The target was NifK from Cyanothece PCC 8801, or possibly one domain of it. The site was a largely helical surface, with a basic stretch, several acidic side chains and hydrophobic patches among them.

Target sequence: MTIEEIQGKIRRLNSKAGQMKMDLHDLAEGLPTDFEQLMDVAAATYEIYRQLDELKQQLKTLEKAK

Starting antibody Fv: VH: QVQLVQSGAEVKKPGASVKVSCKAFGYNFTFHYMHWVRQAPGQGLEWVGWIHIHNVKTNYAQKFQGRVTMTRDTSISTAYMELSRLRSDDTAVYYCARDNLLTGASDIWGQGTMVTVSS VL: DIQMTQSPSSVSASVGDRVTIACRASESVVNDLNWYQQRPGKAPQLLIYAATKLQSGVPSRFSGSGSGTDFTLTINSLQPEDFATYYCQQYNQSPLTFGGGTKLEIK

Predicted starting complex, target first:
């Protein structure tokens, strides 16, 4: 992936991450309502941040290669 | 099991509106997106839009903006798509599809609702 | 809007054959690409997500490859139940867009 492609994907995933973070927050505030979703919502949130972390490391590596 | 069950076929005249329902079973509906996709007879798939069930945010394809409204009723685990000012080229099967929380792909689809618009 | 172009539009093949279906995006979608199977008269079913990842319950004879603009769905050892239409779909940008479909017919 090019630097521009990585930067674009980071921007899109940040938007999705913001939405998932709010969903996790709202789920927690509404407990015990919807407690069955806790593991799924948390796992989805973790996965987005895992991908973001990986992309940010790739970007650092490519930006240092000059 | 996890499934989406849609309302029955509809026949409408041009200028009318239709409201298709999509009831979720076997999973917690609240924190998923629901997509709506249509397919005209003999044609490919066309994305109409999505609704986030919890926060009711929507995103519609531009060609449907102003004619489509997506809603839901969490008390009965049901999503709705309403399309107004119907034309003959709105004749299609309309599908609802759940996004998978982890992947964001449409992993569960309703059986489809045929909407026929004829004069 | 990102246009998705599939080729071929139809293909005839025999049971046991290896079939490849191509999908090209008008601009990079990175790996934000799904593949769906639609049997006649049925709703679509998810086969591949994130360009290469096999959906749970999908037979291992299906595989996806590619990134950026060029993607391929491969069916190894074609079975009678694979007789369907296949769609690629990008989810990199709104509106989400599908390819025109590839109809797979058995000789």

Numbering runs sequentially along each chain rather than by an antibody scheme. Every structure and effect on binding described here came from computation, not experiment.

In the starting model, the light-chain loops lay against the target's N-terminal stretch, while the heavy-chain loops met residues from Gln19 to Glu47. Each trial was made on the best design so far, called the parent sequence.

## Trial 1: heavy-chain F31M

The F31M variant's predicted binding was far weaker than that of the parent sequence. In CDR-H1, Phe31 had rested against target Asp23, Leu27, Asp34, Gln37 and Val41. The variant gave no reliable pose, so one can only infer that a flexible methionine substituted poorly for the broad ring.

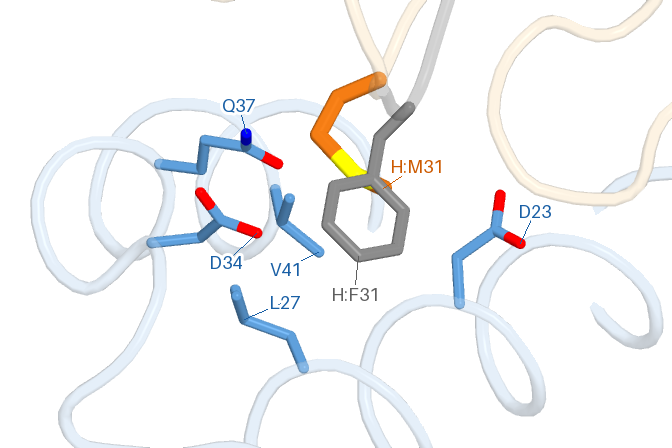
Heavy-chain F31M, old side chain gray and new orange, with target Asp23, Leu27, Asp34, Gln37 and Val41 in blue. Dashes in these pictures mark polar contacts in a single prediction; the text counts only contacts that most of the models share.

## Trial 2: heavy-chain H52L

Next to the parent sequence, H52L was predicted to bind far worse. His52 in CDR-H2 had hydrogen-bonded to target Asp23, which a leucine side chain cannot do. That loss may have mattered, but the new complex was too uncertain to interpret.

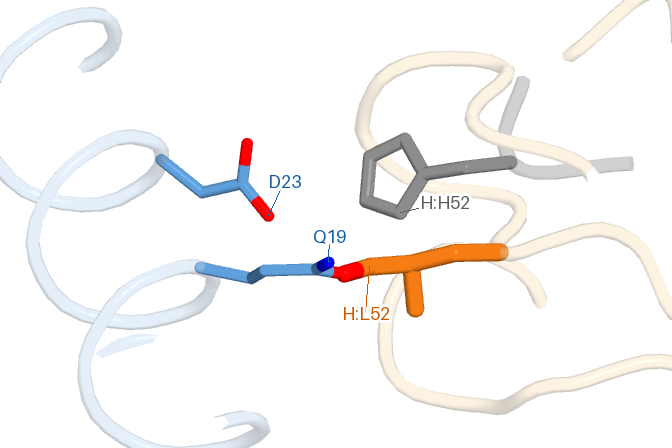
Heavy-chain H52L beside target Gln19 and Asp23.

## Trial 3: light-chain N92F

With N92F, predicted binding went up. Asn92 in CDR-L3 had only grazed target Arg12, whereas phenylalanine settled against Gly8, plausibly covering the helix surface that glycine leaves open. Elsewhere, heavy-chain Asn28 gained a hydrogen bond to target Gln37, and heavy-chain Leu102 and light-chain Val30 added packing. The substitution was carried forward.

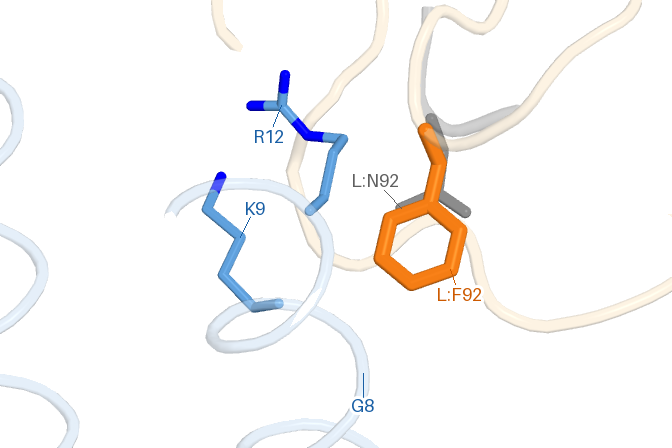
Light-chain N92F with target Gly8, Lys9 and Arg12.

## Trial 4: light-chain Y91R

For Y91R, computed binding was much weaker than for the parent sequence. Tyr91 in CDR-L3 had lain against target Arg12. Another positive charge near this basic stretch could be repulsive, although no dependable pose emerged to show it.

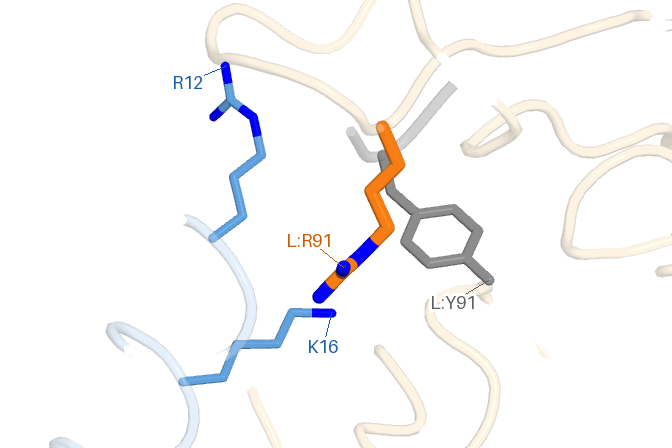
Light-chain Y91R near target Arg12 and Lys16.

## Trial 5: light-chain F92L

Compared with the parent sequence, F92L was expected to bind worse. Leucine leaned on target Arg12 instead of Gly8. Heavy-chain Asn28 lost a hydrogen bond to target Gln37, and light-chain Asp32 its packing against target Lys9. Hydrophobicity alone apparently did not replace the flat ring.

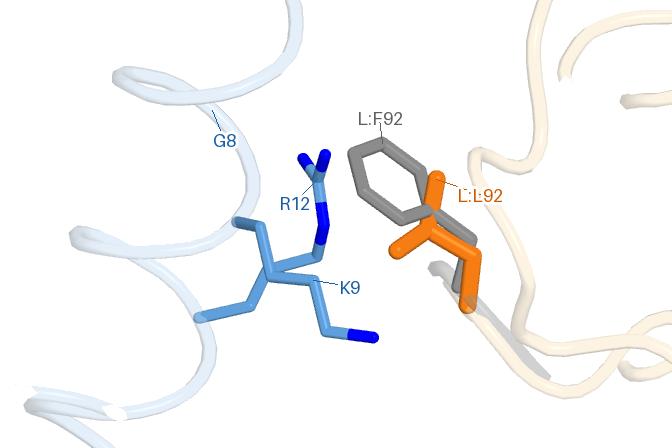
Light-chain F92L with target Gly8, Lys9 and Arg12.

## Trial 6: heavy-chain H52Y

H52Y moved predicted binding downward. Tyrosine kept histidine's contact with target Gln19 and hydrogen bond to Asp23, and added packing there. Despite further gains by heavy-chain Leu101 and light-chain Tyr91, heavy-chain Asn28 lost its hydrogen bonds to target Asp34 and Gln37, suggesting that the larger ring shifted the fit.

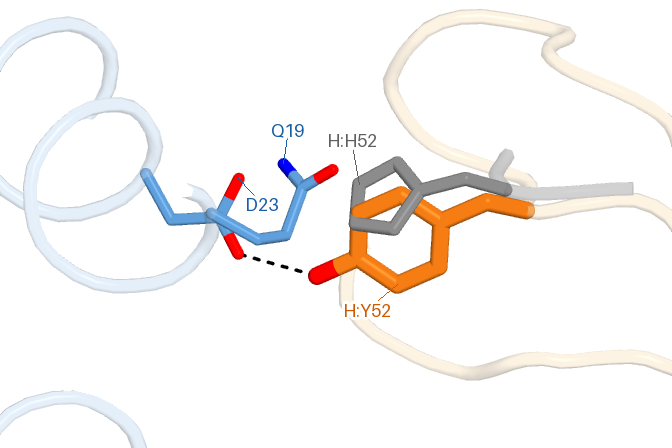
Heavy-chain H52Y beside target Gln19 and Asp23.

## Trial 7: heavy-chain L101Y

The modelled binding of L101Y was far weaker than that of the parent sequence. Leu101 in CDR-H3 had sat against target Asp40. Tyrosine may have fitted that space poorly, but the variant could not be placed with confidence.

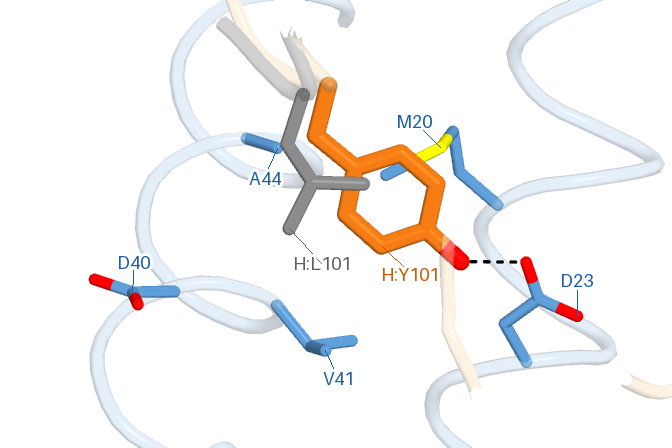
Heavy-chain L101Y among target Met20, Asp23, Asp40, Val41 and Ala44.

## Trial 8: heavy-chain L101V/light-chain N31D

Against the parent sequence, L101V/N31D was predicted to bind much worse. Heavy-chain Leu101 had contacted target Asp40, and light-chain Asn31 in CDR-L1 had hydrogen-bonded to target Lys9. With two substitutions and no trustworthy pose, neither could be singled out.

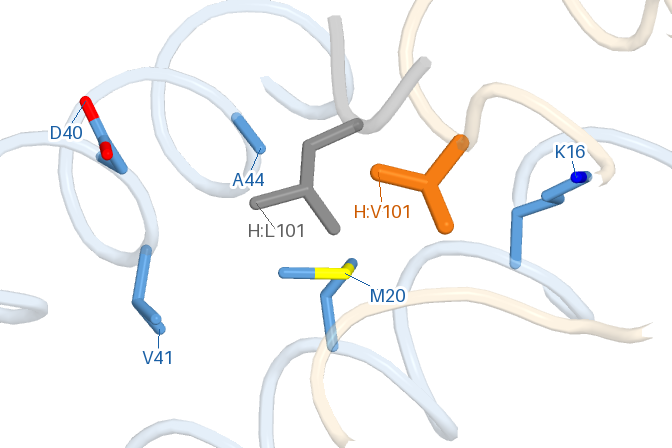
Heavy-chain L101V among target Lys16, Met20, Asp40, Val41 and Ala44.

## Trial 9: heavy-chain N55S/G104Q

With N55S/G104Q, predicted binding rose sharply. Gly104 in CDR-H3 had scarcely reached target Lys16, whereas glutamine hydrogen-bonded to Arg12. In CDR-H2, Ser55 only brushed target Gln19, to which asparagine had hydrogen-bonded. Heavy-chain Tyr33 gained packing against target Lys16, and light-chain Phe92 against Lys9, while a few other contacts lapsed. Glutamine's reach offered a tempting explanation, but neither substitution was tested alone. Both were kept.

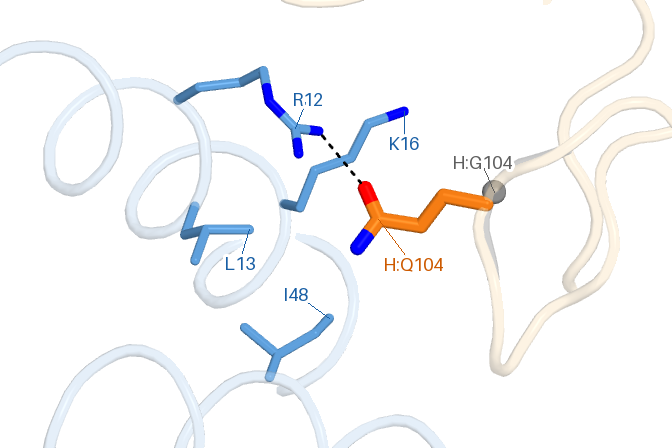
Heavy-chain G104Q with target Arg12, Leu13, Lys16 and Ile48.

## Trial 10: heavy-chain Y33H

The Y33H variant's computed binding was far weaker than that of the parent sequence. Tyr33 in CDR-H1 had lain against target Lys16, which histidine hardly reached. Heavy-chain Gln104 picked up contact with that lysine, but apparently could not replace the larger ring.

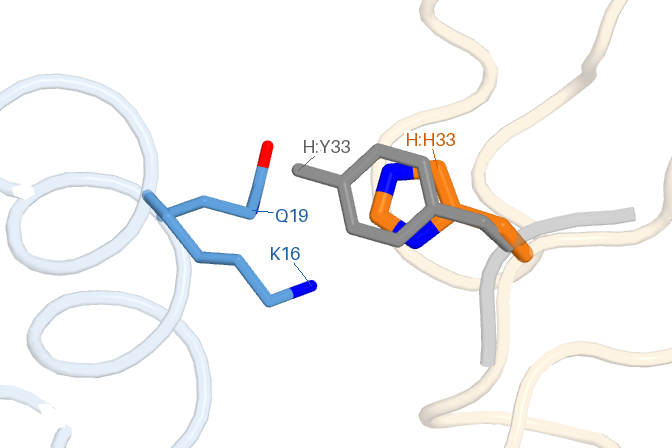
Heavy-chain Y33H near target Lys16 and Gln19.

## Trial 11: heavy-chain D99E

Next to the parent sequence, D99E was predicted to bind better. Asp99 in CDR-H3 had made only marginal contact with target Lys16, whereas glutamate formed a salt bridge. One extra methylene probably brought the same charge within range. This variant became the parent sequence.

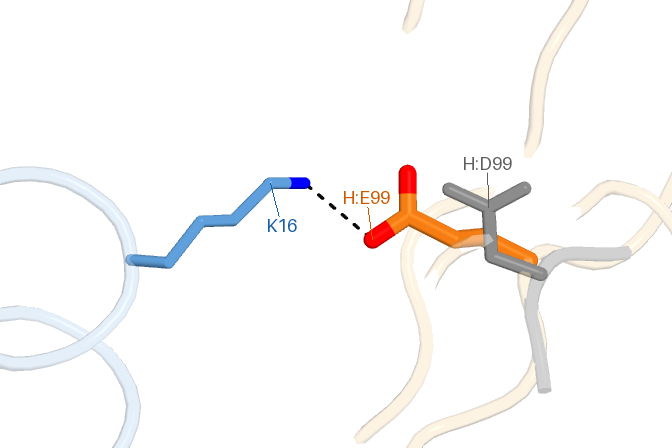
Heavy-chain D99E beside target Lys16.

## Trial 12: heavy-chain H52Y

On the updated parent sequence, H52Y sent predicted binding steeply down. Tyrosine again preserved histidine's contacts and added packing against target Asp23, and again heavy-chain Asn28 lost its hydrogen bond to target Asp34. Heavy-chain Leu101 and Gln104 gained packing, so the contacts did not explain the size of the drop.

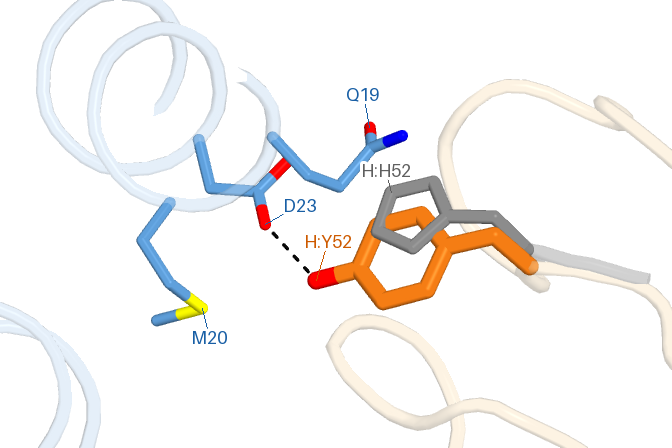
Heavy-chain H52Y with target Gln19, Met20 and Asp23.

## Trial 13: heavy-chain S55G

For S55G, modelled binding was on par with that of the parent sequence. Ser55 by now hydrogen-bonded to target Gln19, which glycine only skimmed. Either that bond was worth little or new packing by heavy-chain His54 and Gln104 compensated. Serine stayed.

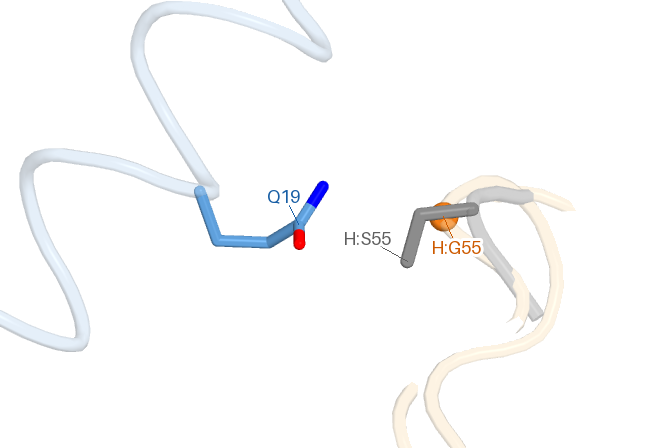
Heavy-chain S55G beside target Gln19.

## Trial 14: heavy-chain H52N/S55H

Relative to the parent sequence, H52N/S55H was expected to bind worse. The two positions traded hydrogen-bond partners: Asn52 took target Gln19, while His55 took target Asp23 and also touched Met22. Both partners remained engaged, so geometry may have mattered, though neither substitution could be blamed alone.

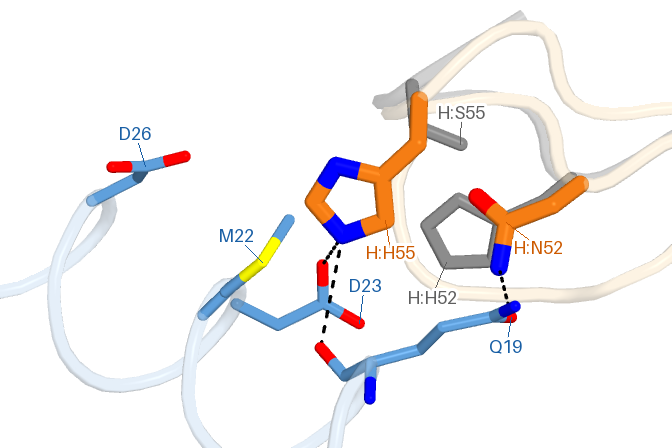
Heavy-chain H52N/S55H with target Gln19, Met22, Asp23 and Asp26.

## Trial 15: light-chain D32W

With D32W, predicted binding fell sharply. Asp32 in CDR-L1 had formed salt bridges with target Lys9 and Arg12. Tryptophan covered both, along with Leu13, but offered no countercharge, the likely cost. Light-chain Val30 and Tyr91 and heavy-chain Ser55 also lost contacts.

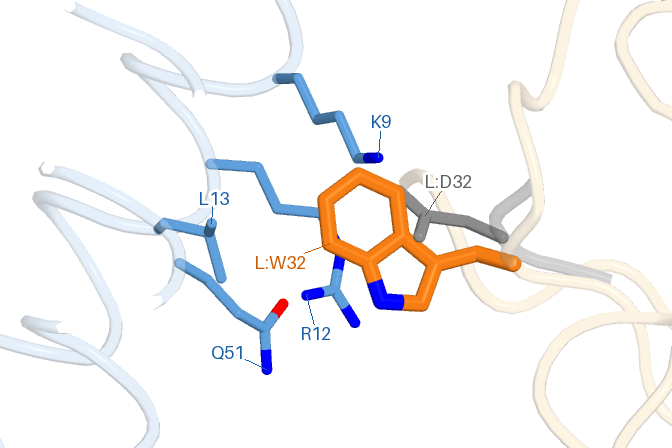
Light-chain D32W among target Lys9, Arg12, Leu13 and Gln51.

## Trial 16: heavy-chain Y33N/L101T

The computed binding of Y33N/L101T was much weaker than that of the parent sequence. Position 33 exchanged packing against target Lys16 for a hydrogen bond to Gln19, while heavy-chain Ser55 lost its own bond there. Position 101 moved from target Asp40 to Met20. Both positions had been sensitive before, so either substitution could have contributed.

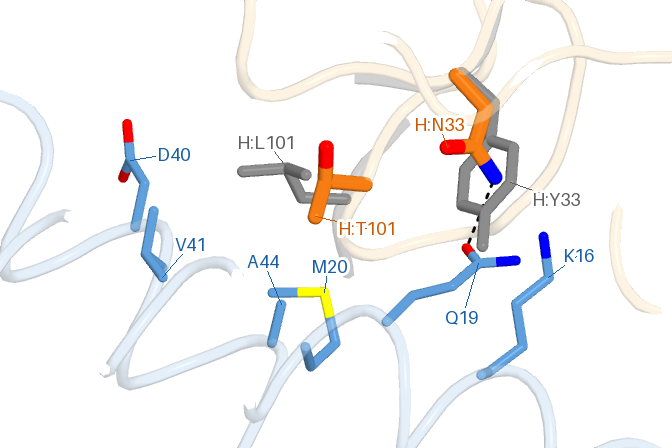
Heavy-chain Y33N/L101T with target Lys16, Gln19, Met20 and Asp40.

## Trial 17: heavy-chain N28S

N28S and the parent sequence were predicted to bind about equally well. Asn28 in CDR-H1 had hydrogen-bonded to target Asp34 and rested against Gln37. Serine kept that packing and bonded to Gln37 instead, seemingly an even trade. Asparagine was retained.

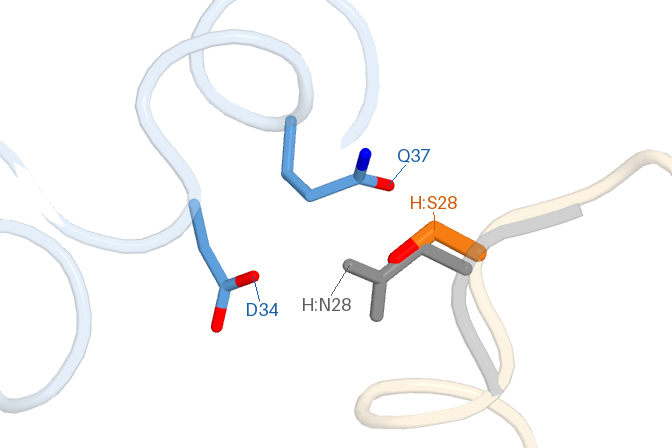
Heavy-chain N28S near target Asp34 and Gln37.

## Trial 18: heavy-chain T30N/L102M

T30N/L102M left predicted binding essentially level. In CDR-H1, Thr30 had made no lasting contact, and asparagine merely grazed target Asp34. In CDR-H3, Met102 kept leucine's contact with target Glu47 and added Ala43 and Ala44. The wider contact brought no evident net gain, and the pair was not adopted.

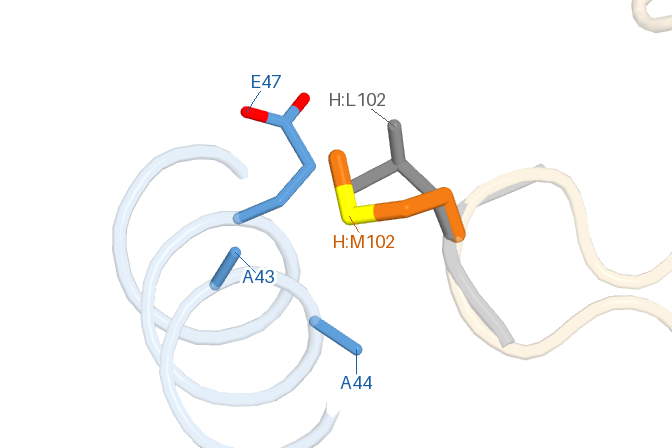
Heavy-chain L102M with target Ala43, Ala44 and Glu47.

## The best design and what the predictions favored

The best design was the trial 11 variant, carrying light-chain N92F and heavy-chain N55S/D99E/G104Q. It was predicted to bind far better than the start, with a confidently modelled interface.

Final sequence: VH: QVQLVQSGAEVKKPGASVKVSCKAFGYNFTFHYMHWVRQAPGQGLEWVGWIHIHSVKTNYAQKFQGRVTMTRDTSISTAYMELSRLRSDDTAVYYCARENLLTQASDIWGQGTMVTVSS VL: DIQMTQSPSSVSASVGDRVTIACRASESVVNDLNWYQQRPGKAPQLLIYAATKLQSGVPSRFSGSGSGTDFTLTINSLQPEDFATYYCQQYFQSPLTFGGGTKLEIK

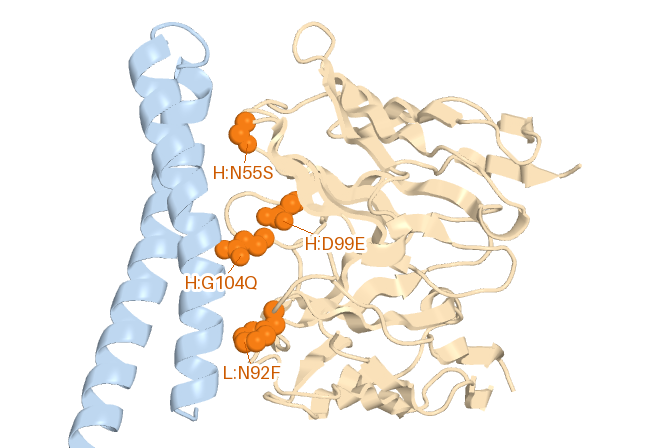
The whole final complex, target pale blue and binder pale orange, with side chains that differ from the start as orange spheres.

Along the target's basic stretch, the predictions favored carboxylates with enough reach, flanked by aromatic rings. Light-chain Asp32 paired with target Lys9 and Arg12, and heavy-chain Glu99 with Lys16. Light-chain Phe92 covered target Gly8 and Lys9, light-chain Tyr91 met Arg12, and heavy-chain Tyr33 met Lys16. Heavy-chain Gln104 added a hydrogen bond to target Arg12, though its benefit was seen only together with heavy-chain Ser55.

Across the rest of the site, they favored three heavy-chain residues over every replacement tried: Phe31 on the patch around target Leu27 and Val41, His52 as a compact hydrogen-bond partner for target Asp23, and Leu101 against target Asp40. Heavy-chain positions 28, 30, 55 and 102 tolerated modest changes.

The predictions argued against placing a positive charge beside target Arg12, trading salt bridges for bulk, or shrinking or removing the packing rings. They also disfavored tyrosine at heavy-chain position 52, even though it made more local contact than histidine.